# Side-chain preferences at the interface between a minibinder and a PIN-family toxin

A tryptophan in a surface loop was the most distinctive residue of the binding site, which also contained a pair of phenylalanines and several lysines. The target was a putative PIN-family toxin component of a toxin-antitoxin system from the Parcubacteria group, and the binder was a helical protein of 65 residues.

Target sequence: MIKVVLDTNVFISALFWKGAPYEILKKVLEGAILNSISPQILKEIKEKLLYKFKLPPEKVREFLEIIIFNSQIVYPKKKLNVVKKDPSDNKVIECVLEAGASFVISGDKHLLEIKEYKGIKIITPNKFLSQNLARS

Starting binder: MTVAEQLANGNEEGLDRVAEAFEAFLANGKKDLEEIAKKYFDPDDPDEAEVYEYMLKAIKYLFLN

In the starting design, binder L7, E50, V51 and Y54 surrounded that tryptophan, W17. The binder's second helix laid L15, V18, A19 and F22 across the patch around target F16 and F53, while its acidic residues paired with target K48, K52 and K54. All structures and changes in binding described here were computed by a model, and none was measured. Each candidate was built on the best design so far and compared with it.

## G10L

The first candidate carried G10L, in the loop after binder helix 1, and was expected to be a much weaker binder. Glycine had only grazed target N9, S13, P21 and G107. Leucine pressed against target N9, V10, P21, S106, G107 and P125, but the adjacent binder N9 lost its backbone hydrogen bond to G107 and its contacts with P125 and N126. The side chain probably found room only by displacing the loop.

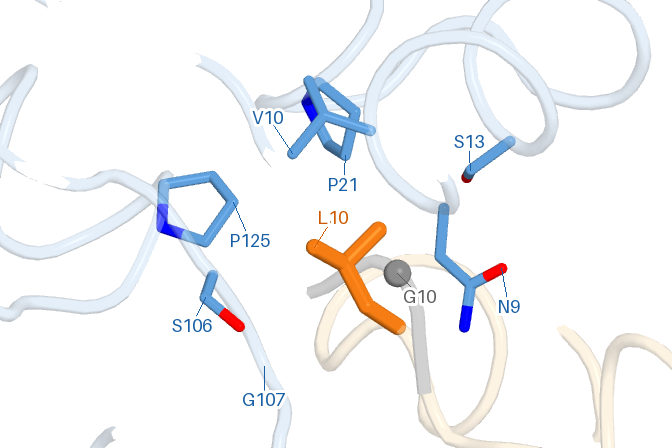
Binder G10L, with the old residue in gray, the new in orange, and target residues including N9, P21, G107 and P125 in blue. In every panel, a dashed line is a polar contact in that particular model; only those that persist from model to model count as bonds in the text.

## A8V

A8V, in helix 1, gave a candidate expected to bind more weakly. Alanine had sat at the edge of target W17, A20, P21, P125 and N126. Valine rested against W17, while binder M55 lost contact with target F16. A branched, nonpolar side chain may have fitted this part of the helix poorly.

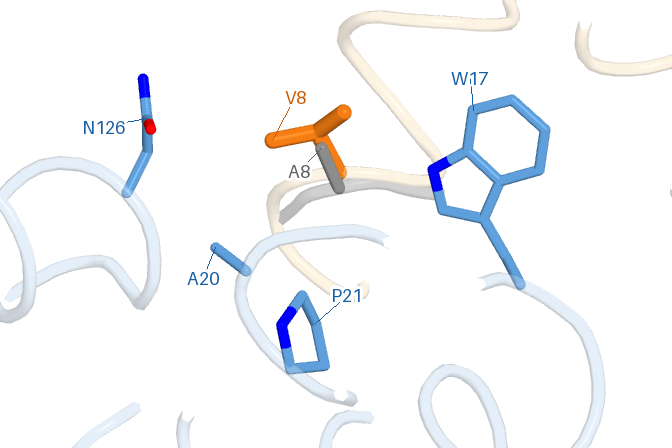
Binder A8V beside target W17, A20, P21 and N126.

## D16Y

Weaker binding was predicted for D16Y, in helix 2. Aspartate had formed a salt bridge with target K52, whereas tyrosine merely lay against it. Binder E12 also lost its salt bridge to K52 and its hydrogen bond to target N9. A new contact between binder Y54 and target F16 apparently did not make up for the disrupted polar network.

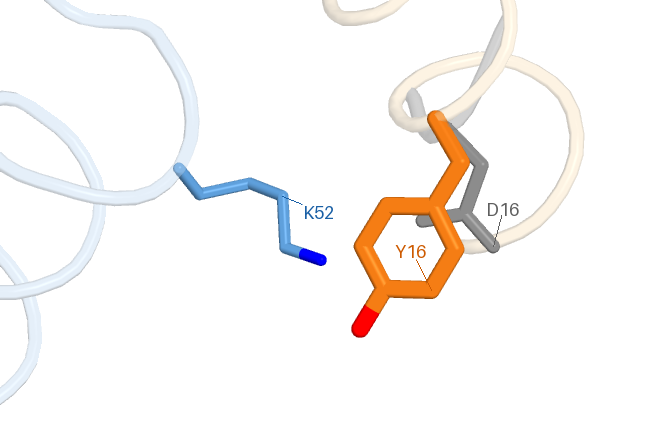
Binder D16Y next to target K52.

## Y61P

With Y61P, in helix 4, the candidate was expected to be a far weaker binder. Tyrosine had leaned on target K59, but the proline could not be placed reliably. Proline lacks the amide hydrogen needed for helical hydrogen bonding, so it plausibly disturbed the segment carrying binder L62 and F63.

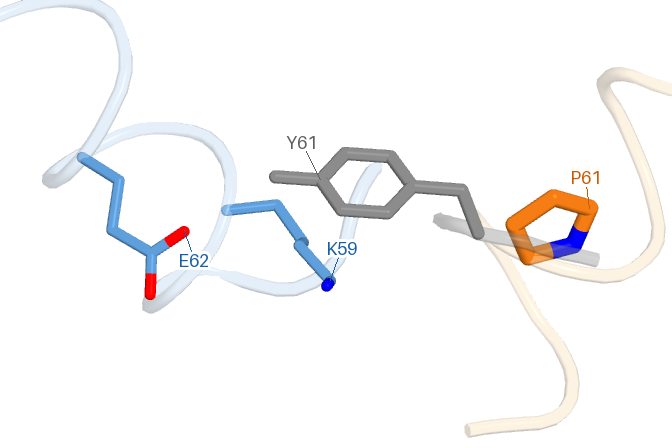
Binder Y61P near target K59 and E62.

## N9E

The substitution N9E, at the end of helix 1, was expected to make a stronger binder and was carried forward. Asparagine had touched target P125 and hydrogen-bonded to N126. Glutamate kept the bond to N126 and the backbone pairing with target G107, and it also lay against N126 and bonded to its backbone. The longer acidic side chain may have been better placed to accept a hydrogen bond there.

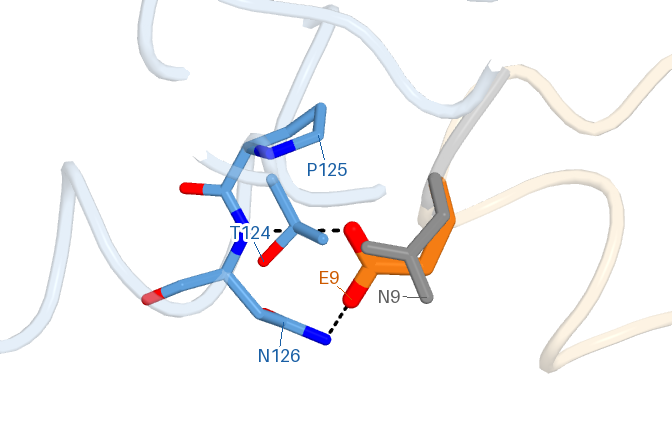
Binder N9E with target T124, P125 and N126.

## A8D

Adding A8D strengthened the predicted binding, and the best design so far now held both substitutions. Where alanine had made only glancing contact, aspartate hydrogen-bonded to target W17 and to the backbone of target A20. Binder A4 also came to rest on W17. Set beside the valine result, this suggested that position 8 benefited from a hydrogen-bond acceptor more than from nonpolar bulk.

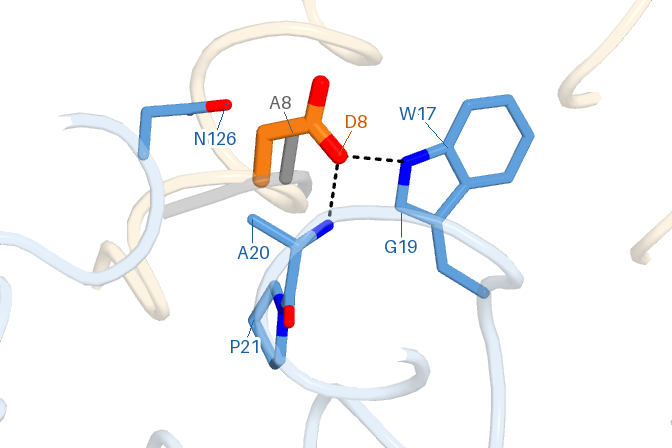
Binder A8D among target W17, G19, A20, P21 and N126.

## A4V+E12A+D16S

The combination A4V+E12A+D16S, spanning helices 1 and 2, was expected to produce a much weaker binder. Valine touched target W17 as alanine had. Binder E12 and D16, however, both gave up salt bridges with target K52: A12 only brushed target N9, and S16 offered K52 an uncharged hydrogen-bond partner. Lost charge pairing was the likeliest cause, although no substitution was tested alone.

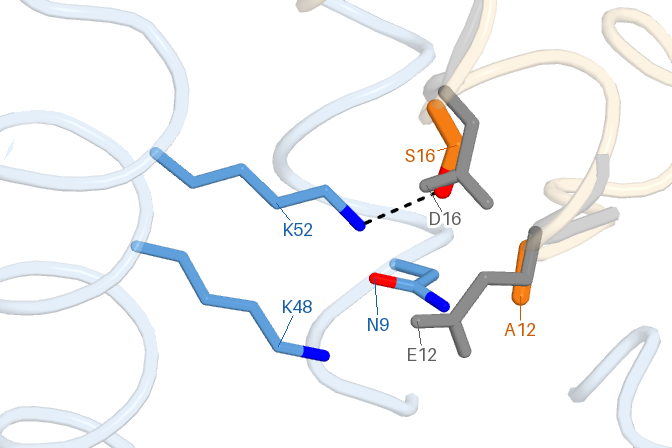
Binder E12A+D16S with target N9, K48 and K52.

## F63I

F63I, near the end of helix 4, lowered the expected binding strength. The phenylalanine ring had spanned target K54, L55 and P56, whereas isoleucine reached only L55. Binder F22 also lost contact with target F53. The smaller side chain seemed unable to cover this stretch of the target.

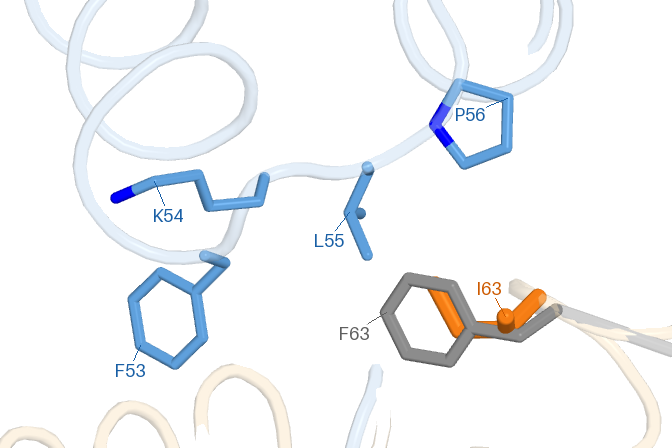
Binder F63I against target F53, K54, L55 and P56.

## D8T+E9D+Y54R

A far weaker binder was expected from D8T+E9D+Y54R. Threonine touched target W17 without the aspartate's hydrogen bonds to W17 and A20. Binder D9 contacted target P125 and N126, bonding to the latter's backbone, but lost the backbone pairing with G107. In helix 4, arginine met target W17 and K18 as tyrosine had. Binder A4 and L7 lost their hold on the target while G10 and L15 gained contacts, which suggested that helix 1 had shifted. The effect could not be assigned to any one substitution.

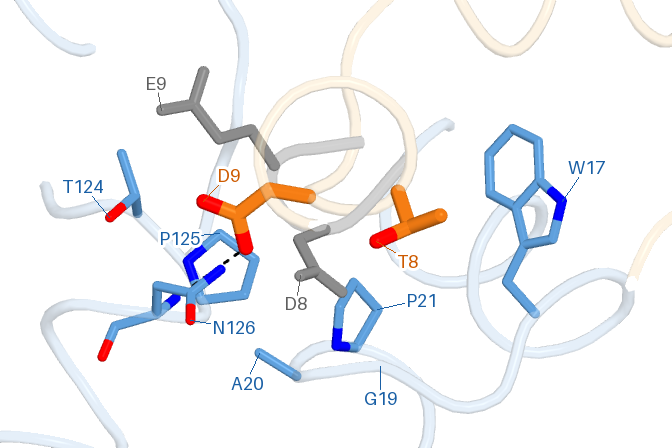
Binder D8T+E9D with target residues including W17, A20, P125 and N126.

## L15A

The candidate with L15A, in helix 2, was predicted to bind much more weakly. Leucine had nestled among target N9, I12, S13 and F53, a surface that alanine scarcely reached. Binder D8 gained a backbone hydrogen bond to target N126, but this apparently could not offset the gap left in the nonpolar packing.

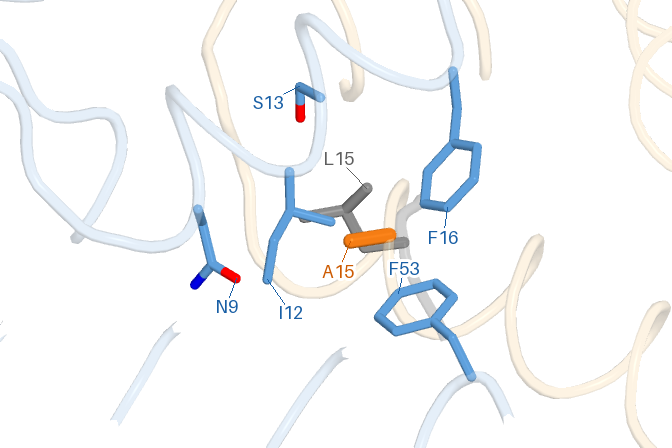
Binder L15A facing target N9, I12, S13, F16 and F53.

## E12Y+Y54L+Y61K

Together, E12Y+Y54L+Y61K yielded what was expected to be a much weaker binder. Position 12 traded its salt bridge with target K52 for contact with target N9 and a hydrogen bond to the G107 backbone. Leucine at 54 retained target W17 but not K18, and lysine at 61 made no lasting contact where tyrosine had skimmed target K59 and E62. Binder L15 and V18 also parted from target I12 and F16, respectively. Lost charge pairing and looser packing of helix 2 may both have contributed.

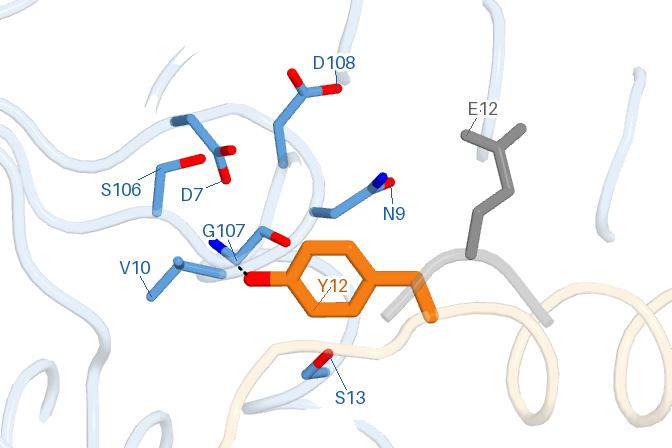
Binder E12Y near target residues including N9, S13, G107 and D108.

## A58L

With A58L, in helix 4, the candidate was expected to be a stronger binder, and it became the best design so far. Alanine had made no consistent contact with the target, whereas leucine reached F16. Binder Y54 also settled against F16, although binder A4 left target W17. The larger side chain probably filled unused space beside the phenylalanine ring.

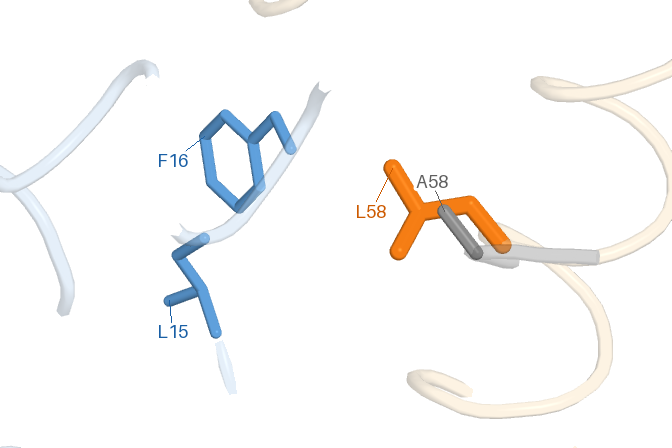
Binder A58L beside target L15 and F16.

## L7F+E9R+D16E

Predicted binding fell sharply with L7F+E9R+D16E. Phenylalanine stayed on target W17 but lacked the leucine's backbone hydrogen bond to target S13. Binder E9 had at this stage touched target T124 and hydrogen-bonded to N126, while arginine made only faint contacts nearby. Glutamate at 16 preserved the salt bridge with target K52, and binder D8 and E12 gained contacts. The losses therefore pointed to helix 1, without separating position 7 from position 9.

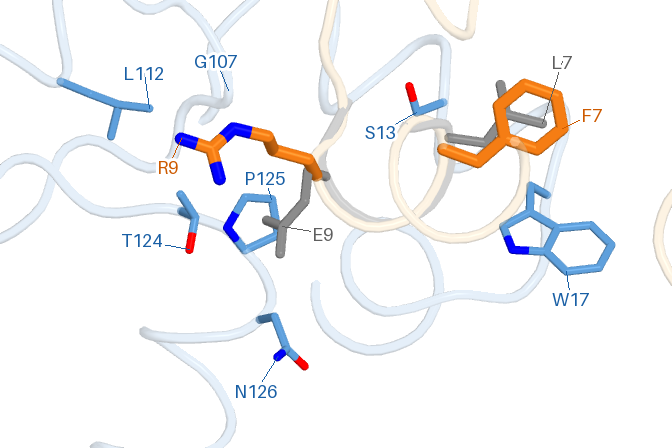
Binder L7F+E9R with target residues including S13, W17, T124 and N126.

## E23Q+Y54Q+L62F

The combination E23Q+Y54Q+L62F was expected to give a stronger binder, and all three substitutions were kept. In helix 2, Q23 exchanged a salt bridge with target K54 for packing against it and a hydrogen bond to the backbone of target K52. Binder Q54 gave up the tyrosine's packing against target F16 and K18, but stayed on W17 and bonded to the F16 backbone. Where leucine at 62 had met only target L55, phenylalanine spread across target L15, F16, L55, P56 and K59.

Elsewhere, binder A4 returned to target W17, D8 and Y61 gained hydrogen bonds to target N126 and K59, respectively, and F63 lost target P56. Fuller packing and new bonds to the target backbone were both plausible explanations, and their contributions could not be separated.

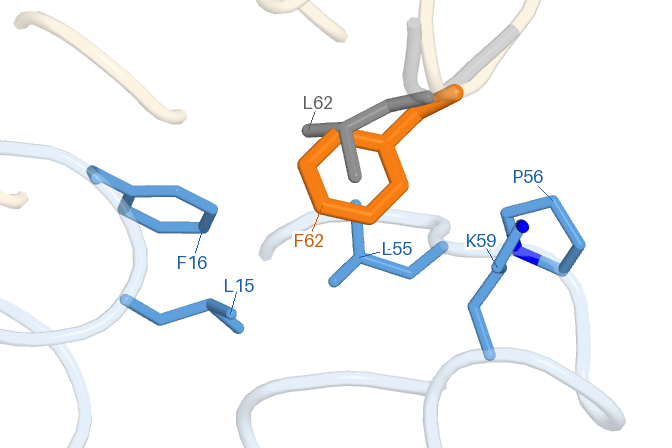
Binder L62F among target L15, F16, L55, P56 and K59.

## G10H

G10H, in the loop after helix 1, was expected to make a far weaker binder. Glycine had lightly touched target N9, S13, P21 and G107, while histidine grazed only G107. Although binder L15 gained contact with target F53, binder D8 and E9 lost their backbone hydrogen bonds to target N126 and G107. As with leucine, a bulky side chain here appeared to pull the neighbouring backbone away from the target.

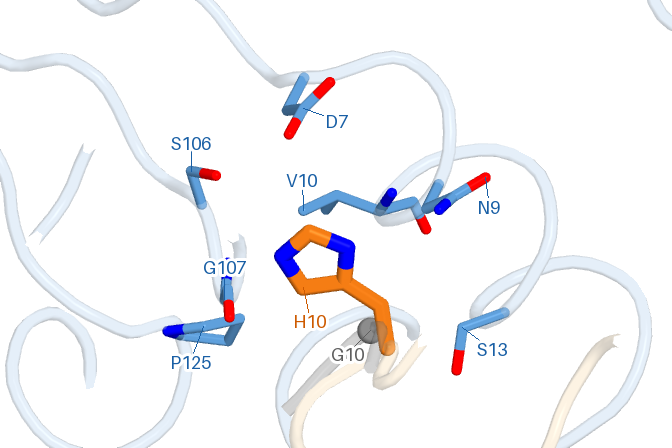
Binder G10H near target residues including N9, S13, G107 and P125.

## L7V

The candidate bearing L7V, in helix 1, was expected to be a weaker binder. Valine kept both the backbone hydrogen bond to target S13 and the contact with W17, so its own contacts did not explain the result. Binder A4, D8 and L15 lost contacts with target W17, N126 and S13, respectively, which hinted at a shift in how the binder sat.

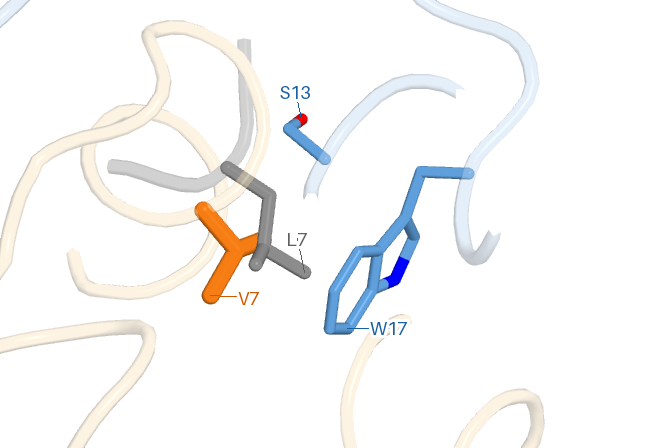
Binder L7V next to target S13 and W17.

## A8D+N9E+E23Q+Y54Q+A58L+L62F

The best design overall carried A8D+N9E+E23Q+Y54Q+A58L+L62F. It was expected to be a much stronger binder than the starting design, and its interface was predicted with confidence.

Final binder: MTVAEQLDEGNEEGLDRVAEAFQAFLANGKKDLEEIAKKYFDPDDPDEAEVYEQMLKLIKYFFLN

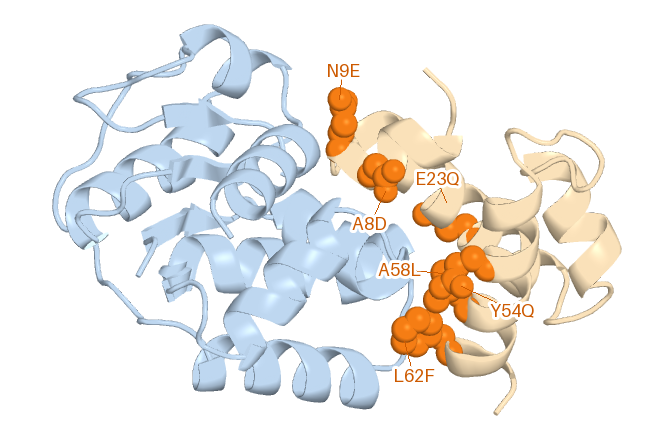
The whole final complex, with the target in pale blue, the binder in pale orange, and side chains that differ from the start as orange spheres.

## What the predictions favored

The predictions favored well-filled nonpolar packing around target I12, F16, F53 and L55. On the binder, this meant leucine at 15 and 58 and phenylalanine at 63, alongside V18, A19 and F22, which were never varied. Phenylalanine at 62 and glutamine at 23 and 54 were favored as a group. Target W17 was covered by binder A4, L7, E50, V51 and Q54, with leucine preferred to valine at 7.

At the polar margins, the predictions favored aspartate at binder position 8 and glutamate at 9. Their side-chain contacts varied between models, and the final complex retained only their backbone bonds to target N126 and G107. Aspartate at 16 suited target K52. Glutamate at 12 was less certain, since it was replaced only in combinations and ended up near the like-charged target D108.

The changes to avoid were bulky replacements for binder G10, valine at 8, proline at 61, smaller side chains at 15 or 63, and removal of the acid at 16. Added bulk appeared to help where there was space to fill, as beside target F16, whereas every substitution that cost the backbone pairing with target G107 belonged to a candidate predicted to bind much more weakly.